# Design review: a minibinder against a bacterial PTS sorbose subfamily IIB component

## The starting interface

The starting design was a helical minibinder of 85 residues, which laid its first two helices against a bacterial PTS system sorbose subfamily IIB component. All structures and binding outcomes described here were computed, not measured.

Target sequence: MIKMLRIDERLIHGQVAVVWSKALSITHIIVANNDVVNNELQITSMKIAVPDNIKFIARDVKDTINILNNPKAENLSMMVVVRNFKDALEIAKNVKNIEQVNVGNYGLLPVNKHKGKPQKKIDATVEVDDDDMKYIKEIAELNVPFDSQLTPDSSKKNFKKIYG

Starting binder sequence: GPVTEKEKEKVRYAIRDAVETAAQYDPSMAVSAFRMIKDSGLPPKLKEFFMEELIEDIERAGLKHVEKVKKMFEEWKKEVEAANQ

In silico complex, binder last:
Amino acid sequence: MIKMLRIDERLIHGQVAVVWSKALSITHIIVANNDVVNNELQITSMKIAVPDNIKFIARDVKDTINILNNPKAENLSMMVVVRNFKDALEIAKNVKNIEQVNVGNYGLLPVNKHKGKPQKKIDATVEVDDDDMKYIKEIAELNVPFDSQLTPDSSKKNFKKIYG
Amino acid sequence: GPVTEKEKEKVRYAIRDAVETAAQYDPSMAVSAFRMIKDSGLPPKLKEFFMEELIEDIERAGLKHVEKVKKMFEEWKKEVEAANQ
């Protein structure tokens, strides 16, 4: 069961890994990103942030979809983390049993800033351009809850209602 | 290939983040952070560098696991020395 598909441009950091995993009783974290899978330093930096009792893997997006569609994964309590809305949409369209889609951090780091495109703030830690908004609207049209919430104690903004 | 200063900086930030998490939420993160560096595929000299950075941050934060992590570091150093013989 995919307890949460989270968009976070920082991928994994300690507050997120510990706080959300406890809130959702997570047993497995998958980072789905095409650029990090072959970078041992980035993988090490993410593993440092993950508690010992949680299984962590990093895979590209296509392999993540294959893993998540395997029947052996159905009994796992999983959090899937992507860096951007494009990858979130691709997973959400091709994977069953996603309980919710969540946005934590986006648009503040160079990796998600698009040259020559103005960004606007749509939540405290979420800044987007028109390309991002296209993906957000497509996610909001799916039959899955879609909210912006940084931590379980943070206020929740219902992106499905606003953009769906 | 050679590790850049920018790449080293990413791991140093992750270490700081793990220490802050240990202070605020889960003290065992100090121990788990050491284990993740130890079990990584990084070269031993680079592991040693990050282990030392972690211990300095744990000490500065006053975390209760500091002596345990220092003991783990001494044991790791002995393991590396034995493997080089």

The binder gathered around the target helix bearing Leu41, Thr44, Ser45 and Ile48. Binder residues Val3, Glu7, Val11, Leu42 and Phe50 surrounded target Leu41, while Ala14, Met36 and Ile37 met target Ile48. The far end of binder helix 1 reached the target segment from His13 to Val19, and helix 2 ran beside the target loop from Val50 to Asp52.

## Helix 2 and the target's Asp52 loop

The first step changed binder Arg35 to His, replacing a residue that formed a salt bridge with target Asp52. The mutation was predicted to be deleterious, and the starting design remained the running best. The variant could not be placed reliably on the target. Histidine is shorter than arginine and usually uncharged, so it probably could not sustain the bridge.

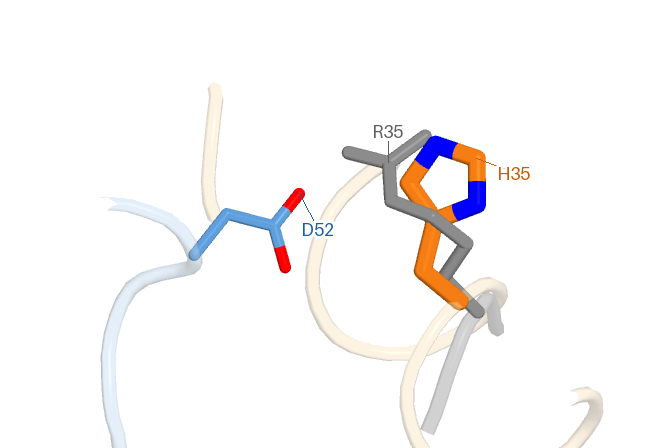
Binder Arg35 to His beside target Asp52, with the old side chain gray, the new one orange and target residues blue, as in all close-ups. In every panel, a dashed line is a polar contact in that particular model; the text goes by what most predictions agree on, which may be fewer bonds.

Step 2 changed binder Met36 to Lys, where methionine had rested against target Lys47 and Ile48. This was predicted to be strongly beneficial, and the variant became the running best. Lysine kept that packing, hydrogen-bonded to the backbone of target Lys47 and Val50, and formed a salt bridge with Asp52, although binder Met29 lost contact with target Val18 and Ala49. The likely explanation is that lysine's hydrocarbon stem stood in for methionine, while its charged tip suited the carbonyls and carboxylate at the end of the target helix.

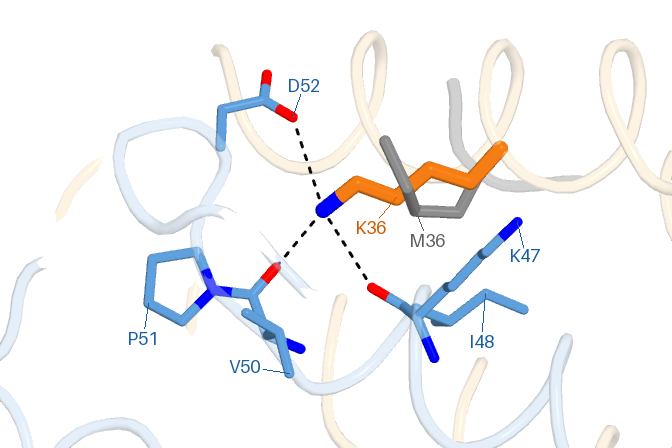
Binder Met36 to Lys, with target Lys47, Ile48, Val50, Pro51 and Asp52.

In step 3, binder Lys36 to Leu put a purely hydrophobic side chain in place of the one bonded to the target backbone and Asp52. The change was predicted to be strongly deleterious, so Lys36 stayed. No dependable binding geometry emerged. Leucine cannot make those polar bonds, and its branched shape may also have fitted the site poorly.

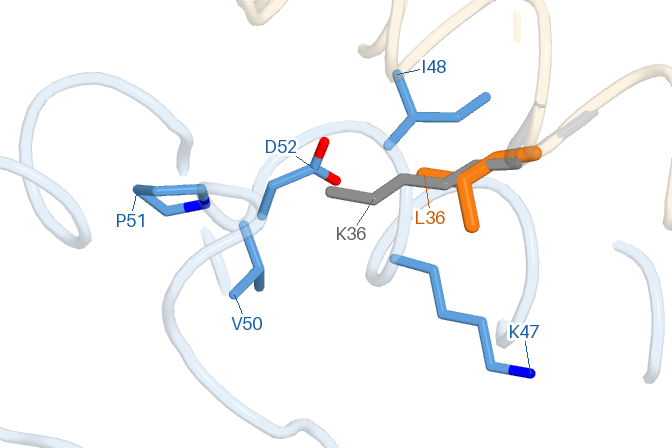
Binder Lys36 to Leu, with target Lys47, Ile48 and the loop from Val50 to Asp52.

## Helices 1 and 2 along the target's Leu41 helix

Step 4 changed binder Lys10 to Arg, at a helix 1 position lying near the like charge of target Arg83. The swap was predicted to be neutral and was not kept. Arginine sat near the same target residue, presumably leaving any repulsion as it was.

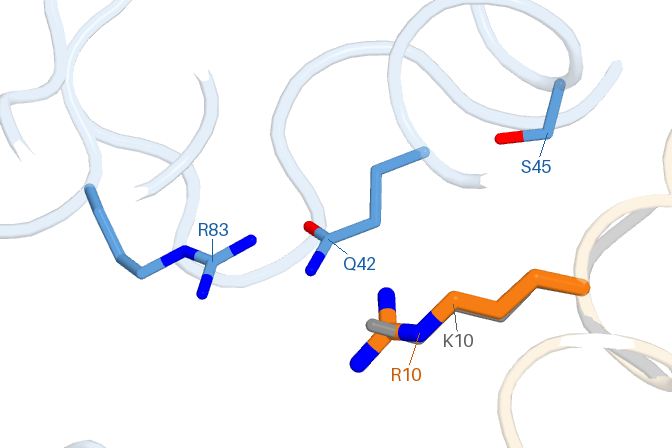
Binder Lys10 to Arg, with target Gln42, Ser45 and Arg83.

Step 5 combined binder Lys10 to Arg with Lys36 to Glu, altering both the lysine near target Arg83 and the one bridging to Asp52. The pair was predicted to be deleterious and was dropped. Binder Arg10 now lay against target Gln42 and Ser45. Glu36 still touched target Lys47 and Ile48 but brought a negative charge close to Asp52, which also lost its hydrogen bond with binder Ser32. Since the arginine alone had been neutral, the charge reversal was the likelier cause. The penalty was milder than with leucine, suggesting that shape or polarity mattered at position 36 as well as charge.

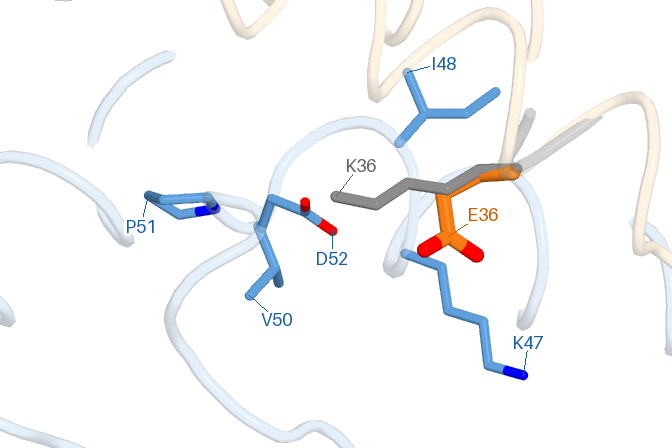
Binder Lys36 to Glu, with target Lys47, Ile48, Val50, Pro51 and Asp52.

Binder Glu7 to Trp, in step 6, replaced a residue that hydrogen-bonded to target Asn39 and leaned on Leu41. It was predicted to be neutral, and Glu7 was retained. The indole spread over target Asn39, Leu41 and Gln42, but the hydrogen bond disappeared, as did those from binder Asp17 and Gln24 to target Gly14 and Gln15. Added packing may simply have balanced the lost polar contacts.

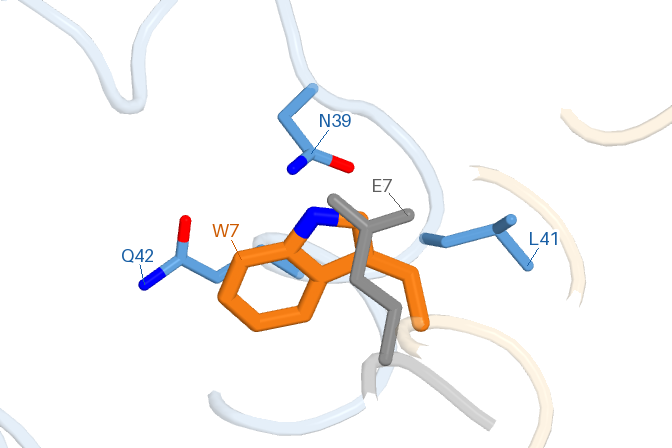
Binder Glu7 to Trp, with target Asn39, Leu41 and Gln42.

Step 7 paired binder Val11 to Ile with Ile37 to Arg. The valine had touched target Leu41 and Ser45, and Ile37 had sat against target Ile48. Together the mutations were predicted to be strongly deleterious, and neither was kept. The model gave no trustworthy arrangement of the complex. A plausible cause was the introduction of a long, charged side chain into the hydrophobic contact with Ile48.

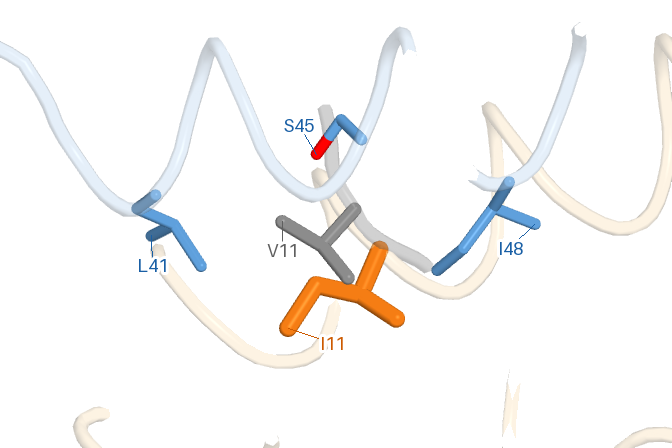
Binder Val11 to Ile, with target Leu41, Ser45 and Ile48.

Step 8 made binder Val11 to Ile alone, at the same contact with target Leu41 and Ser45. This was predicted to be neutral, leaving the running best unchanged. Isoleucine kept both partners, while gains in packing elsewhere came with losses in hydrogen bonding. Tolerance of the extra carbon pointed to Arg37 as the main liability in the previous step, although it was never tried alone.

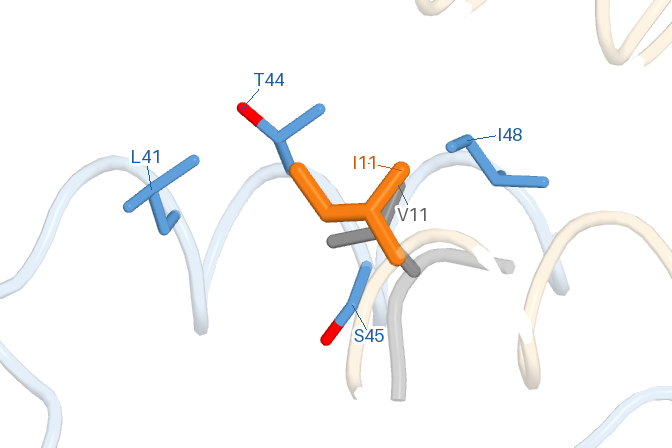
Binder Val11 to Ile, with target Leu41, Thr44, Ser45 and Ile48.

In step 9, binder Lys36 to Ile came with Gly41 to Asn. The lysine had engaged target Lys47, Ile48, Val50 and Asp52, while the glycine, in the loop after helix 2, had hydrogen-bonded through its backbone to target Glu40. The combination was predicted to be strongly deleterious and was set aside. Its placement on the target was too uncertain to read contacts from. Losing the lysine could have been enough, as the leucine variant suggested, but asparagine may also have disturbed the loop.

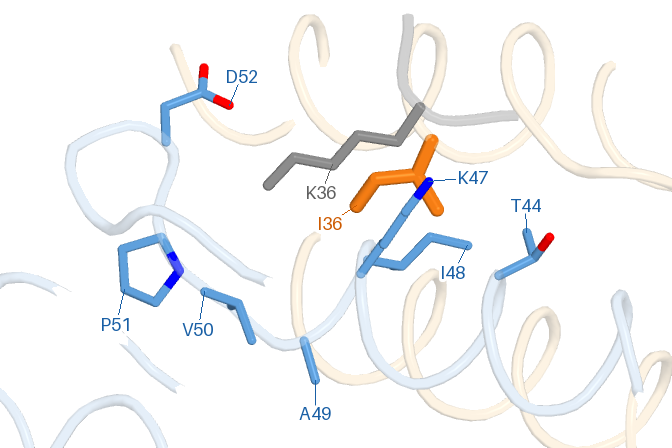
Binder Lys36 to Ile, with the variant laid onto the earlier design's pose, beside target Thr44 and Lys47 through Asp52.

## The middle of helix 1

Step 10 changed binder Asp17 to Gln. The aspartate had lain against target Gly14 and hydrogen-bonded to its backbone. The mutation was predicted to be neutral and was not carried forward. Glutamine only grazed target Gly14 and Gln15, and binder Gln24 lost its bond to Gln15, which suggested that these polar contacts contributed little.

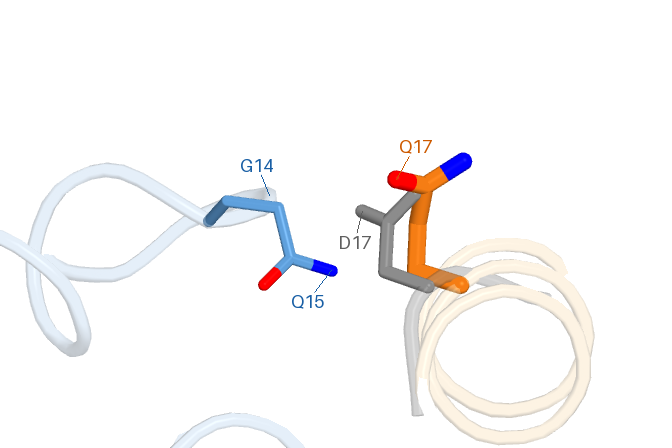
Binder Asp17 to Gln, with target Gly14 and Gln15.

Step 11 introduced binder Ala14 to Leu and Ala18 to Leu. Ala14 had contacted target Ser45 and Ile48, whereas Ala18 had scarcely reached Ile48. The result was predicted to be neutral, so both alanines stayed. Leu18 met target Ile48 and Leu14 kept only Ser45. Nearby, binder Glu7 and Val11 left target Leu41 as Lys10 moved onto it. The added bulk seemed to redistribute the packing without improving it.

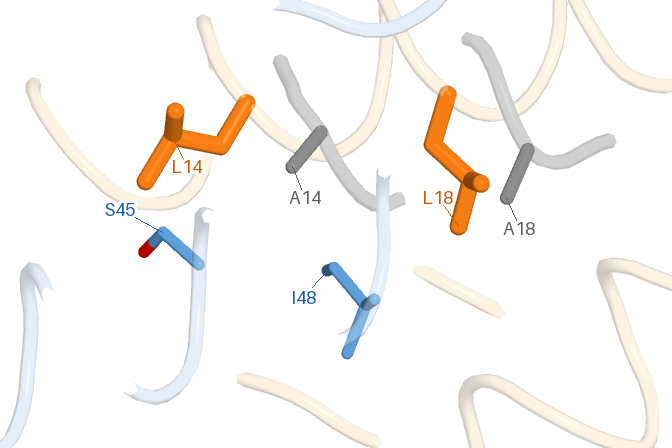
Binder Ala14 to Leu and Ala18 to Leu, with target Ser45 and Ile48.

## Around target Leu41 and Gln15

Step 12 changed binder Phe50 to Ile in helix 3, where the aromatic ring had pressed on target Leu41. This was predicted to be beneficial, and Ile50 joined Lys36 in the running best. Isoleucine itself hardly reached Leu41, so its own contact did not explain the gain. Elsewhere, binder Ala18 and Ala33 closed on target Ile48 and Tyr25 met target Val18, while binder Glu7, Val11 and Ala14 gave up contacts with target Asn39, Ser45 and Ile48, respectively. The smaller side chain may have let the helices settle differently on the target.

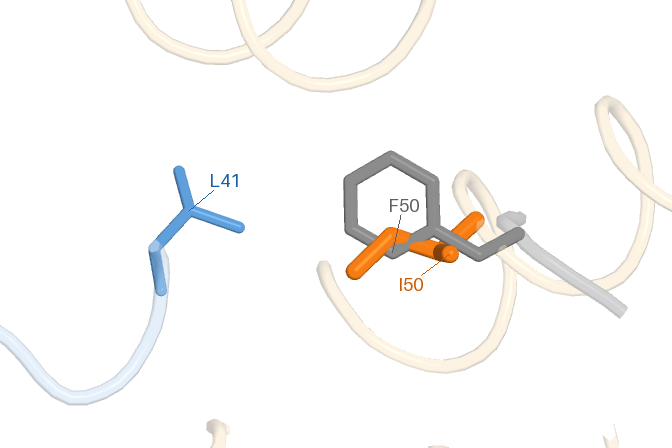
Binder Phe50 to Ile, with target Leu41.

Binder Thr21 to Val, in step 13, altered a residue that by then rested on target Val18. It was predicted to be neutral, and threonine was kept. Valine touched target Gly14 instead, and binder Ser40 lost contact with target Thr44. Threonine and valine are similar in shape, so the hydroxyl was probably dispensable.

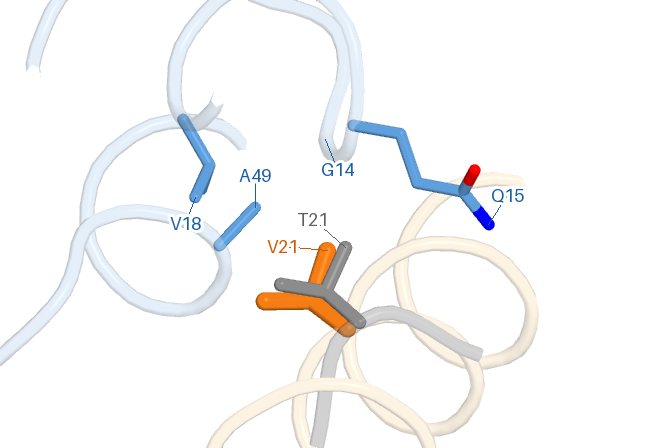
Binder Thr21 to Val, with target Gly14, Gln15, Val18 and Ala49.

Step 14 combined binder Lys10 to Thr with Gln24 to Lys. Neither old residue held a consistent target contact in the running best. The pair was predicted to be beneficial, and both mutations were carried forward. Thr10 joined the cluster around target Leu41, while Lys24 only brushed target Gln15. The new packing and the removal of a positive charge near target Arg83 could both have helped, but neither mutation was tried alone, so the credit could not be divided.

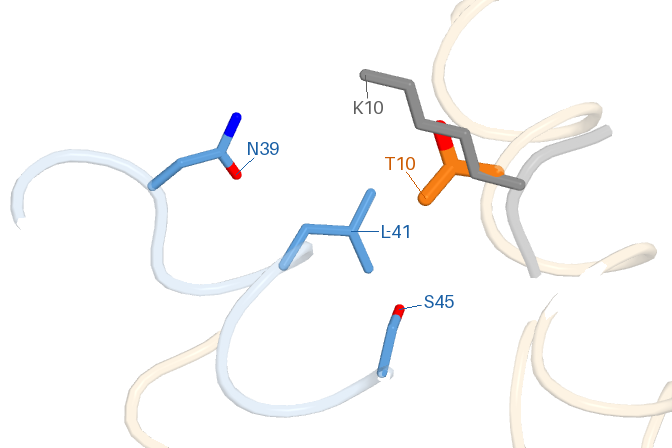
Binder Lys10 to Thr, with target Asn39, Leu41 and Ser45.

Step 15 made binder Val11 to Trp and Ser32 to Arg. The valine had touched target Leu41, and the serine had hydrogen-bonded to target Asp52. This variant was predicted to be strongly deleterious and was discarded. Trp11 covered target Leu41, Thr44, Ser45 and Ile48, and Arg32 lay on Pro51 without bonding to Asp52. Binder Lys36 lost its salt bridge and its packing against target Lys47, and Ala18 parted from target Ile48. Either large residue may have displaced the lysine, at a cost that the broader packing apparently did not repay.

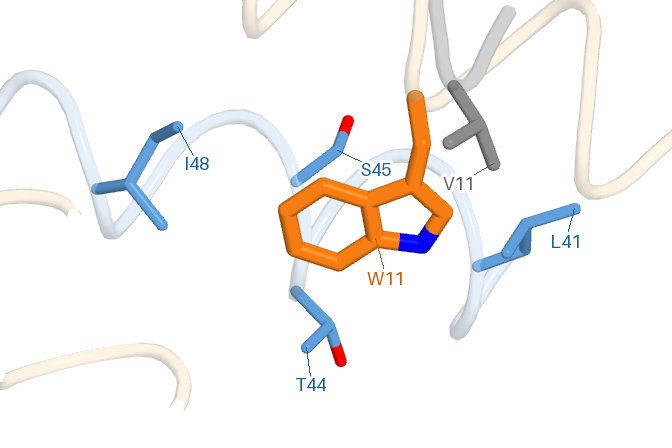
Binder Val11 to Trp, with target Leu41, Thr44, Ser45 and Ile48.

## The interface as a whole

The best design overall came from step 14 and carried Lys10 to Thr, Gln24 to Lys, Met36 to Lys and Phe50 to Ile. Together these mutations were predicted to be strongly beneficial relative to the start, and the interface was modelled with confidence.

Final binder sequence: GPVTEKEKETVRYAIRDAVETAAKYDPSMAVSAFRKIKDSGLPPKLKEFIMEELIEDIERAGLKHVEKVKKMFEEWKKEVEAANQ

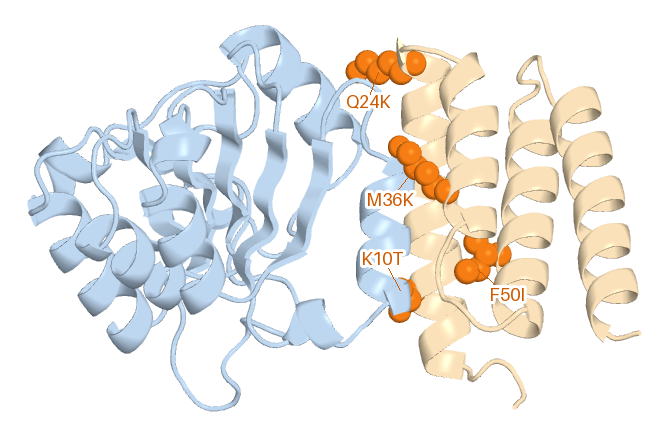
The final complex, with the target pale blue, the binder pale orange and side chains that differ from the start as orange spheres.

The predictions favor, above all, a lysine at binder position 36, able to lie along target Lys47 and Ile48 while bonding to the backbone and Asp52. Binder Arg35 and Ser32 complete this polar group around Asp52. They also favor close cover of target Leu41 by binder Glu7, Thr10, Val11, Leu42 and Leu46, and of target Ile48 by the nonpolar Ala18, Ala33 and Ile37. Isoleucine is preferred over phenylalanine at position 50, and Thr10 and Lys24 are supported as a pair. Positions 7, 17 and 21 appear more forgiving, and enlarging both 14 and 18 offers no predicted gain.

The predictions argue against leucine or an acidic residue at binder position 36, and against histidine at 35. On the less certain evidence of paired mutations, they also disfavor isoleucine at 36, arginine at 37, and bulk at 11 and 32 that separates Lys36 from target Asp52.